This site on the co-chaperonin GroES from Thermodesulfovibrio yellowstonii poses a mixed chemical problem. Hydrophobic side chains lie among lysines and carboxylates, beside a strand with exposed backbone, so a binder has to cover greasy surface without leaving polar groups unpartnered.

Target sequence: MKIKPLKDRVVVKFSSEELEKTPGGIYVPDVAKEKPQKGTVVEIGSEVKEVKVGDTVLFDKYAGSKIKVDDVEYLIIKEEEILGIVEK

The starting design is a 92-residue helical minibinder: SEMRRIMREVERNAEELERLMNRFDRILAKVVFDSPEQLAIKRLIRRARKLFREIERLIANGAPYRDMWRTLREIRRTLRELRRKVEAEAAQ

In silico complex, binder last:
Amino acid sequence: MKIKPLKDRVVVKFSSEELEKTPGGIYVPDVAKEKPQKGTVVEIGSEVKEVKVGDTVLFDKYAGSKIKVDDVEYLIIKEEEILGIVEK
Amino acid sequence: SEMRRIMREVERNAEELERLMNRFDRILAKVVFDSPEQLAIKRLIRRARKLFREIERLIANGAPYRDMWRTLREIRRTLRELRRKVEAEAAQ
């Protein structure tokens, strides 16, 4: 089954690799900081402008909507919630 | 001192957020898709983390203690709502 996102949404296939957490600040424990995850863009909506299919992107663990198909995890996420593109 | 009391409260609330996040993560591992309730929980977690960054900024900039306590009050309210929702999800 293929998911075609609408508007500014992007479908991302999760990588199992998690990025290491940054050290905590002087006043705030590490749990309060973002823990970025990586994934590969597999589909883009018609209004998406900055990412393309095949890009590796970073996003927050708690962003977007998860769907699991045949034990594969996908994320439907707005382009604005993508933190960045990993460049080679 | 008042700063020590503030820091103690920040740490206590951060520990609660960690416990709630861990409990929610276990729930998420079992679901096929996010429900509206789970999306609301995700938004509360992100809001709580934003508030922790705000109080860190206030402390670093030497803001009035009144502003730090106000932010702590918002953190506590957010965590109270978060706990209620996580516990409701765990009961299903």

All structures and binding effects here come from computation, not measurement. Each mutant is built on and compared with the baseline, the best design so far. Residues belong to the binder unless marked as the target's.

## Positions 14, 42 and 59

Changing alanine 14 to valine, lysine 42 to glutamate and isoleucine 59 to valine is worth a look, because it greatly impairs predicted binding. In the baseline, Ala14 in helix 1 touches target Pro29, while Lys42 and Ile59 in helix 2 touch target Tyr62 and Tyr27, respectively. The mutant cannot be placed reliably. Losing the hydrogen bond from Lys42 to the backbone of target Gly64 may matter, but no change is isolated.

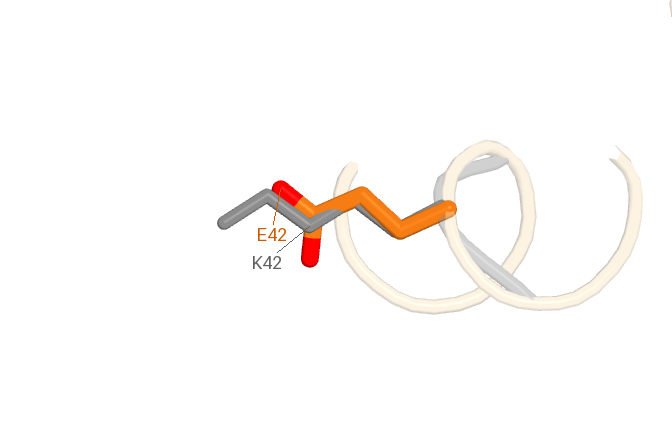
Lysine 42 (gray) to glutamate (orange), with the old binder overlaid on the new pose and no target residue (otherwise blue) near enough to draw. These views use one predicted model apiece and draw its polar contacts as dashes; the text follows the consensus of the predictions, so the two can differ.

## Positions 39, 46 and 53

If we change leucine 39 to threonine, arginine 46 to methionine and arginine 53 to tyrosine, predicted binding holds steady. Helix 2 loses the Arg46 salt bridge to target Glu81, while Thr39 hydrogen-bonds to target Ser65 and Tyr53 to the backbone of target Glu34. Gains and losses may cancel.

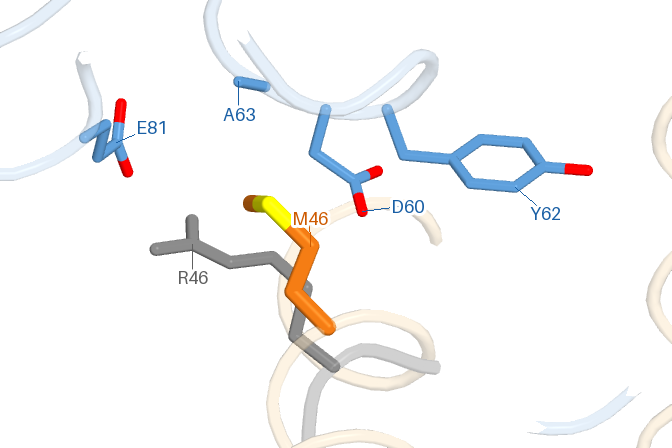
Arginine 46 to methionine, with target Asp60, Tyr62, Ala63 and Glu81.

## Position 18

Relative to the baseline, glutamate 18 to leucine gives an equivalent predicted binder. This helix 1 side chain moves from target Val31 to target Ile26, apparently an even exchange of hydrophobic partners.

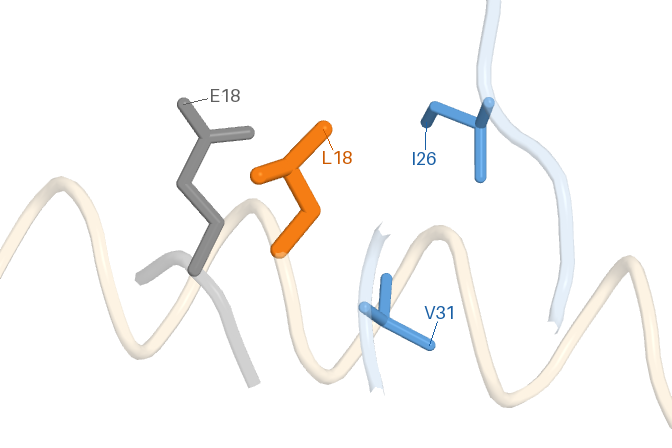
Glutamate 18 to leucine, with target Ile26 and Val31.

## Position 32

Valine 32 to isoleucine doesn't move predicted binding. Both versions of this loop residue form a backbone-to-backbone hydrogen bond with target Lys68, which has little use for an extra side-chain carbon.

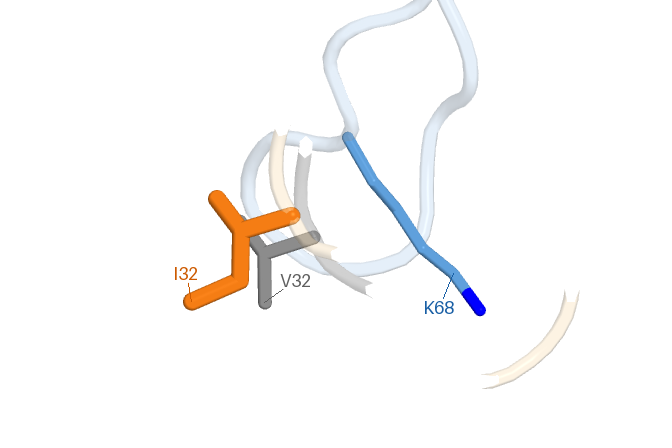
Valine 32 to isoleucine, with target Lys68.

## Positions 14, 56 and 60

If we change alanine 14 to tyrosine, glutamate 56 to isoleucine and alanine 60 to tyrosine, we see looser predicted binding. Beforehand, Ala14 meets target Pro29, Glu56 meets target Val28, and Ala60 has no consistent partner. No dependable arrangement emerges afterward. Both mutants that enlarge Ala14 fare badly, which suggests crowding, though each carries other changes.

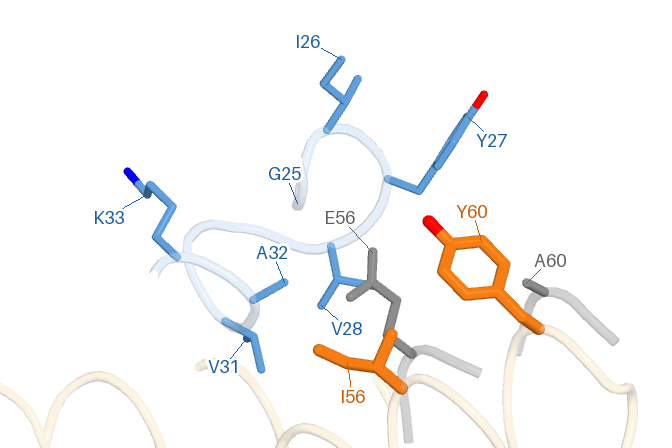
Glutamate 56 to isoleucine and alanine 60 to tyrosine, with target residues including Tyr27, Val28 and Val31.

## Positions 17, 28 and 33

Against the baseline, leucine 17 to methionine, leucine 28 to histidine and phenylalanine 33 to tyrosine make a far better predicted binder. In helix 1, Met17 reaches target Val31, whereas Leu17 has no lasting contact. His28 keeps the backbone hydrogen bond to target Lys66 and also rests against that residue. In the loop, Tyr33 lies on target Ile67 as phenylalanine does. The added packing plausibly helps, though the credit cannot be divided. This mutant becomes the baseline.

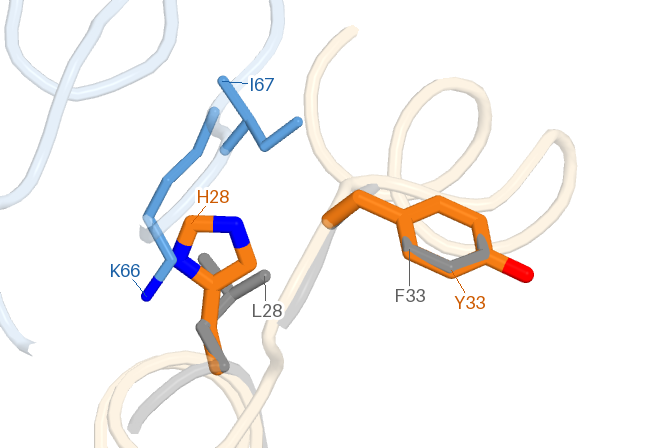
Phenylalanine 33 to tyrosine and leucine 28 to histidine, with target Lys66 and Ile67.

## Positions 17, 32 and 56

Combining methionine 17 to leucine, valine 32 to serine and glutamate 56 to leucine leaves computed binding about the same. Leu17 now touches target Val31 as methionine does, and Ser32 preserves the backbone bond to target Lys68. Leu56 extends from target Val28 to Pro29, perhaps offset by Met21, Arg49 and Phe52 leaving target Val31.

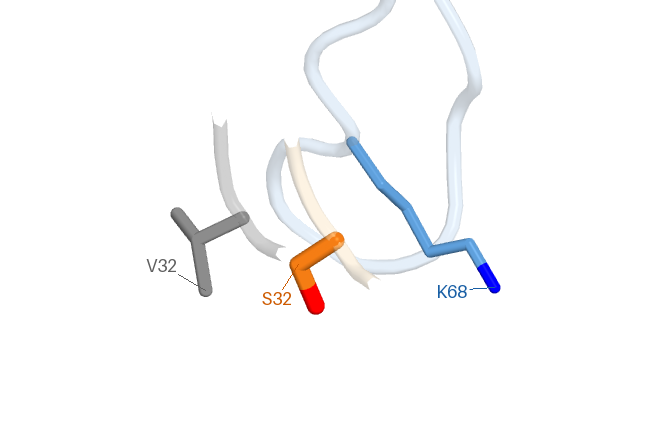
Valine 32 to serine, with target Lys68.

## Position 45

If we change isoleucine 45 to arginine, modelled binding loosens. Ile45 in helix 2 sits against target Tyr62. Arginine keeps that contact, adding a salt bridge to target Asp60 and a hydrogen bond to the backbone of target Lys33. However, Met17 and Met21 lose target Val31. That loss, or the cost of stripping water from a charge, may outweigh the new bonds.

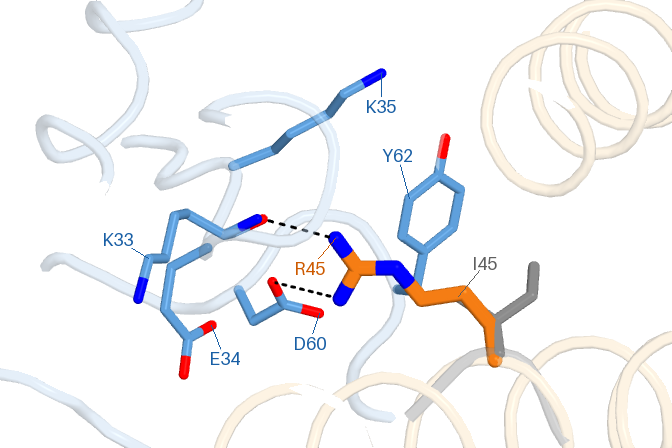
Isoleucine 45 to arginine, with target Lys33, Glu34, Lys35, Asp60 and Tyr62.

## Positions 32, 33 and 56

Compared with the baseline, valine 32 to proline, tyrosine 33 to glutamate and glutamate 56 to leucine yield a similar predicted binder. Proline, which has no amide hydrogen, trades the backbone bond to target Lys68 for packing. Glu33 still touches target Ile67, and Leu56 adds target Pro29, possibly compensating.

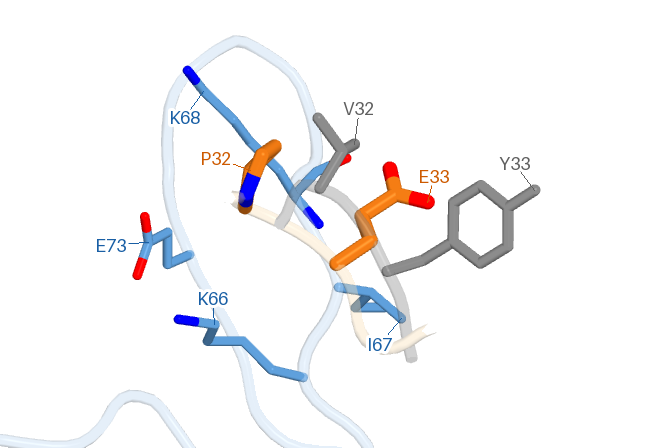
Valine 32 to proline and tyrosine 33 to glutamate, with target Lys66, Ile67, Lys68 and Glu73.

## Position 17

Methionine 17 to valine is worth a look, because it hardly shifts predicted binding. The shorter side chain no longer reaches target Val31, suggesting that this contact alone is dispensable.

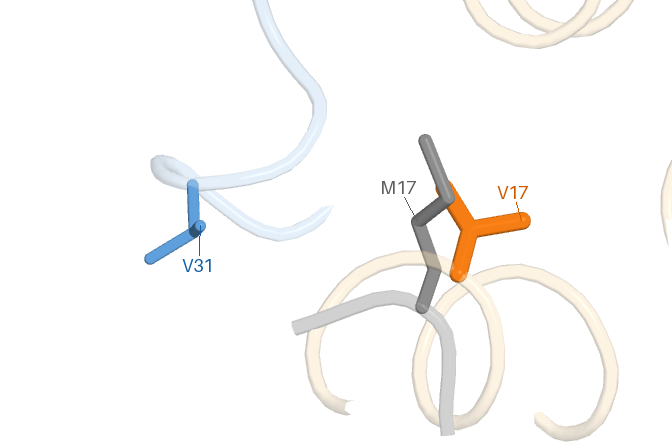
Methionine 17 to valine, with target Val31.

## Positions 17, 28 and 56

If we change methionine 17 to phenylalanine, histidine 28 to glutamine and glutamate 56 to leucine, we see slightly tighter predicted binding. Phe17 stays on target Val31, while Gln28 keeps only the backbone bond to target Lys66. Leu56 covers target Val28 and Pro29, and Val10 and Ala14 also close onto target Val28. Broader hydrophobic cover may explain the gain, although Leu56 also appears in neutral mutants. All three changes carry forward.

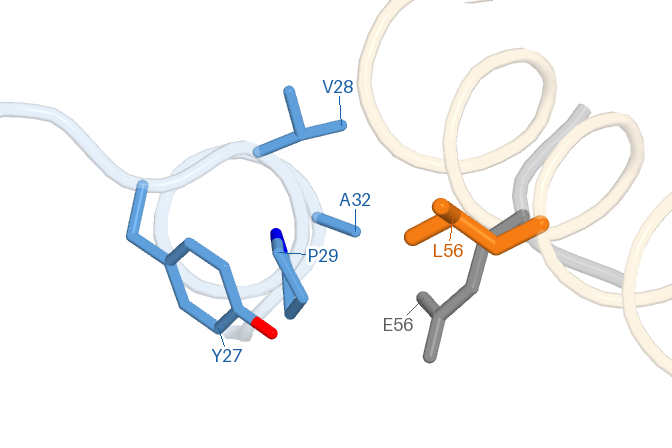
Glutamate 56 to leucine, with target Tyr27, Val28, Pro29 and Ala32.

## Position 28

Relative to the baseline, glutamine 28 to asparagine makes a better predicted binder. The backbone bond to target Lys66 remains, and the side chain now hydrogen-bonds to that lysine too. Being one methylene shorter probably positions the amide better. Arg49 also regains a hydrogen bond to the backbone of target Lys33. Asn28 joins the baseline.

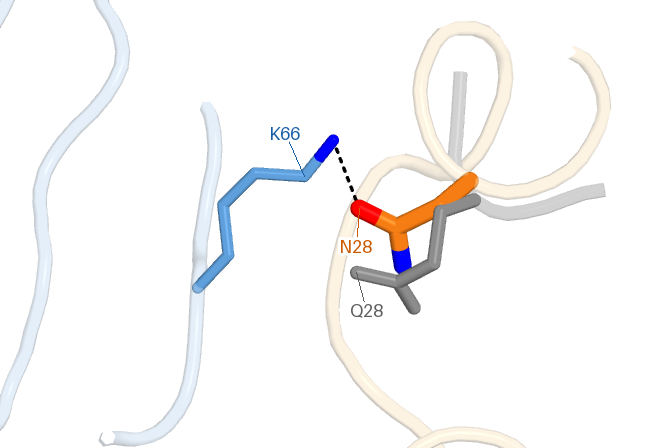
Glutamine 28 to asparagine, with target Lys66.

## Positions 33, 49 and 52

Together, tyrosine 33 to aspartate, arginine 49 to histidine and phenylalanine 52 to methionine impair predicted binding. Asp33 still touches target Ile67. In helix 2, His49 lacks arginine's salt bridge to target Asp60, and Met52 keeps target Ala32 but loses target Val31. These helix 2 losses are plausible causes, though neither is tested alone.

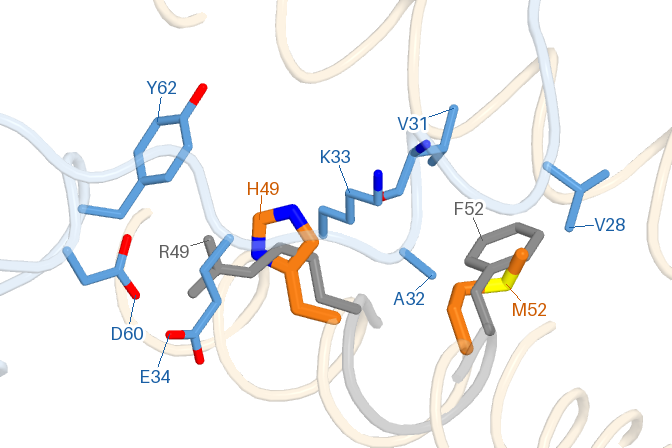
Arginine 49 to histidine and phenylalanine 52 to methionine, with target residues including Val31, Ala32, Asp60 and Tyr62.

## Positions 25, 49 and 56

If we change aspartate 25 to tyrosine, arginine 49 to tryptophan and leucine 56 to methionine, computed binding is far looser. In the baseline, Asp25 pairs with target Lys61, Arg49 pairs with target Asp60, and Leu56 covers target Val28 and Pro29. The mutant has no trustworthy placement, but uncharged aromatics cannot keep either salt bridge, a likely cost.

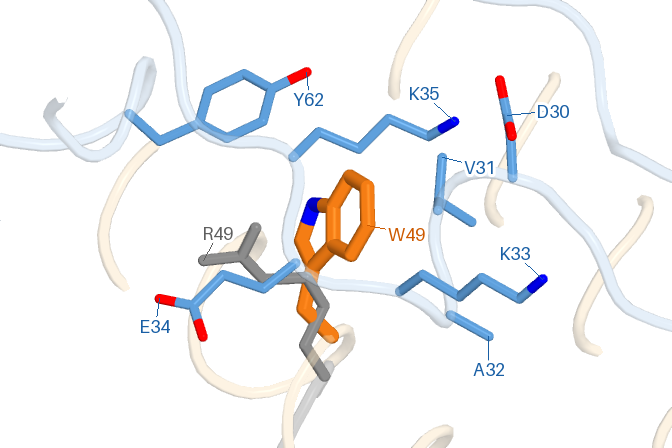
Arginine 49 to tryptophan, with target Asp30 through Lys35 and Tyr62.

## Position 24

Against the baseline, phenylalanine 24 to tyrosine gives a comparable predicted binder. Either ring leans from helix 1 onto target Tyr62, and the hydroxyl finds no hydrogen-bond partner on the target.

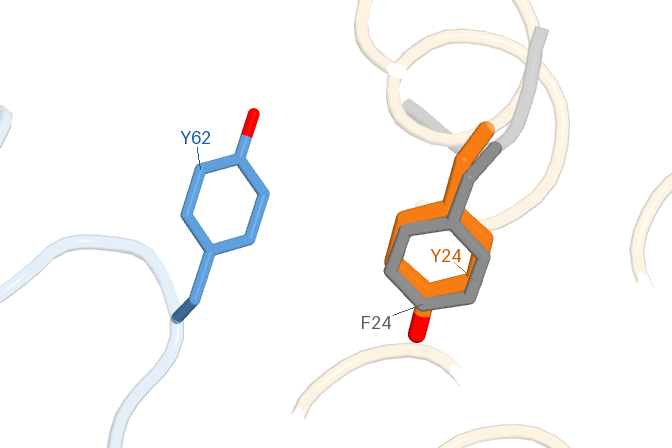
Phenylalanine 24 to tyrosine, with target Tyr62.

## Position 32 revisited

Valine 32 to aspartate doesn't move expected binding. The backbone bond to target Lys68 persists, again suggesting that this side chain matters little.

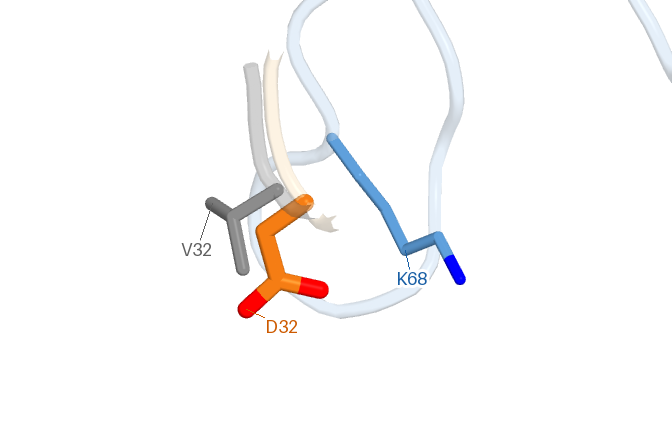
Valine 32 to aspartate, with target Lys68.

## Positions 15, 17 and 29

If we change glutamate 15 to arginine, phenylalanine 17 to leucine and alanine 29 to aspartate, predicted binding stays level. Along helix 1, Arg15 retains contact with target Ile26 and Asp29 keeps the backbone bond to target Lys68. Leu17 only grazes target Val31, consistent with a tolerant position.

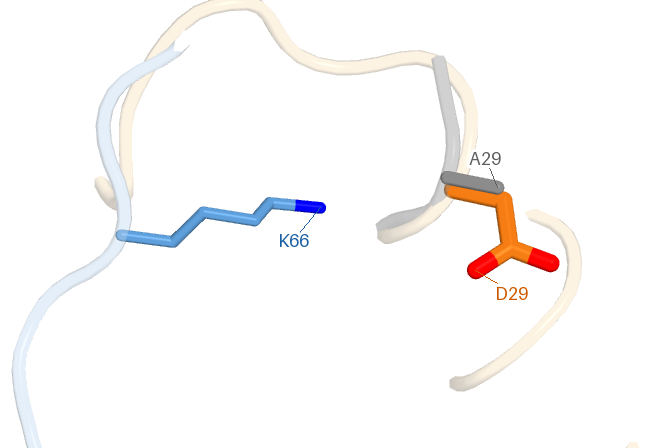
Alanine 29 to aspartate, with target Lys66.

## The resulting design

The best design is the Asn28 mutant, which differs from the start by leucine 17 to phenylalanine, leucine 28 to asparagine, phenylalanine 33 to tyrosine and glutamate 56 to leucine. It is predicted to bind far better than the start, with moderate confidence in the modelled interface.

Final sequence: SEMRRIMREVERNAEEFERLMNRFDRINAKVVYDSPEQLAIKRLIRRARKLFREILRLIANGAPYRDMWRTLREIRRTLRELRRKVEAEAAQ

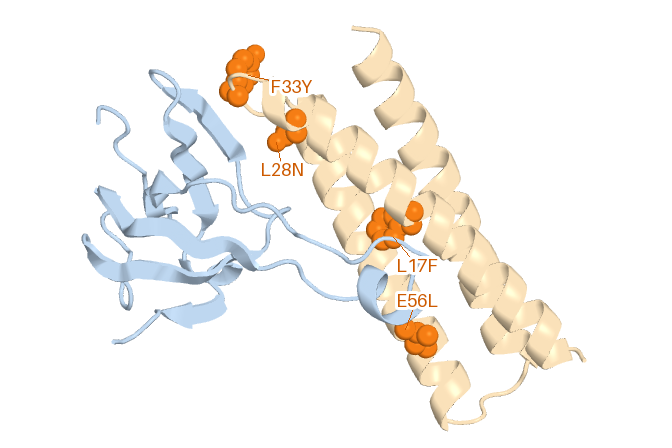
The final complex, with the target pale blue, the binder pale orange and side chains that differ from the start as orange spheres.

## What this target wants

The predictions favor hydrophobic cover over target Val28, Pro29, Val31 and Ala32, supplied by Val10, Ala14, Phe17, Met21, Phe52 and Leu56, with Phe24 and Ile45 against target Tyr62. Around these, they favor matched polar groups: Asp25 for target Lys61, Arg49 for target Asp60, and Lys42 for the backbone of target Gly64. The short amide of Asn28, facing target Lys66, is the only gain traced to a single change. The loop pairs its backbone with the target strand through positions 32 and 34, while Tyr33 rests on target Ile67.

Positions 17 and 32 tolerate varied side chains. The predictions disfavor arginine at 45 and, less certainly because the changes come in groups, bulk at 14, charge reversal at 42, and loss of the salt bridges at 25 and 49.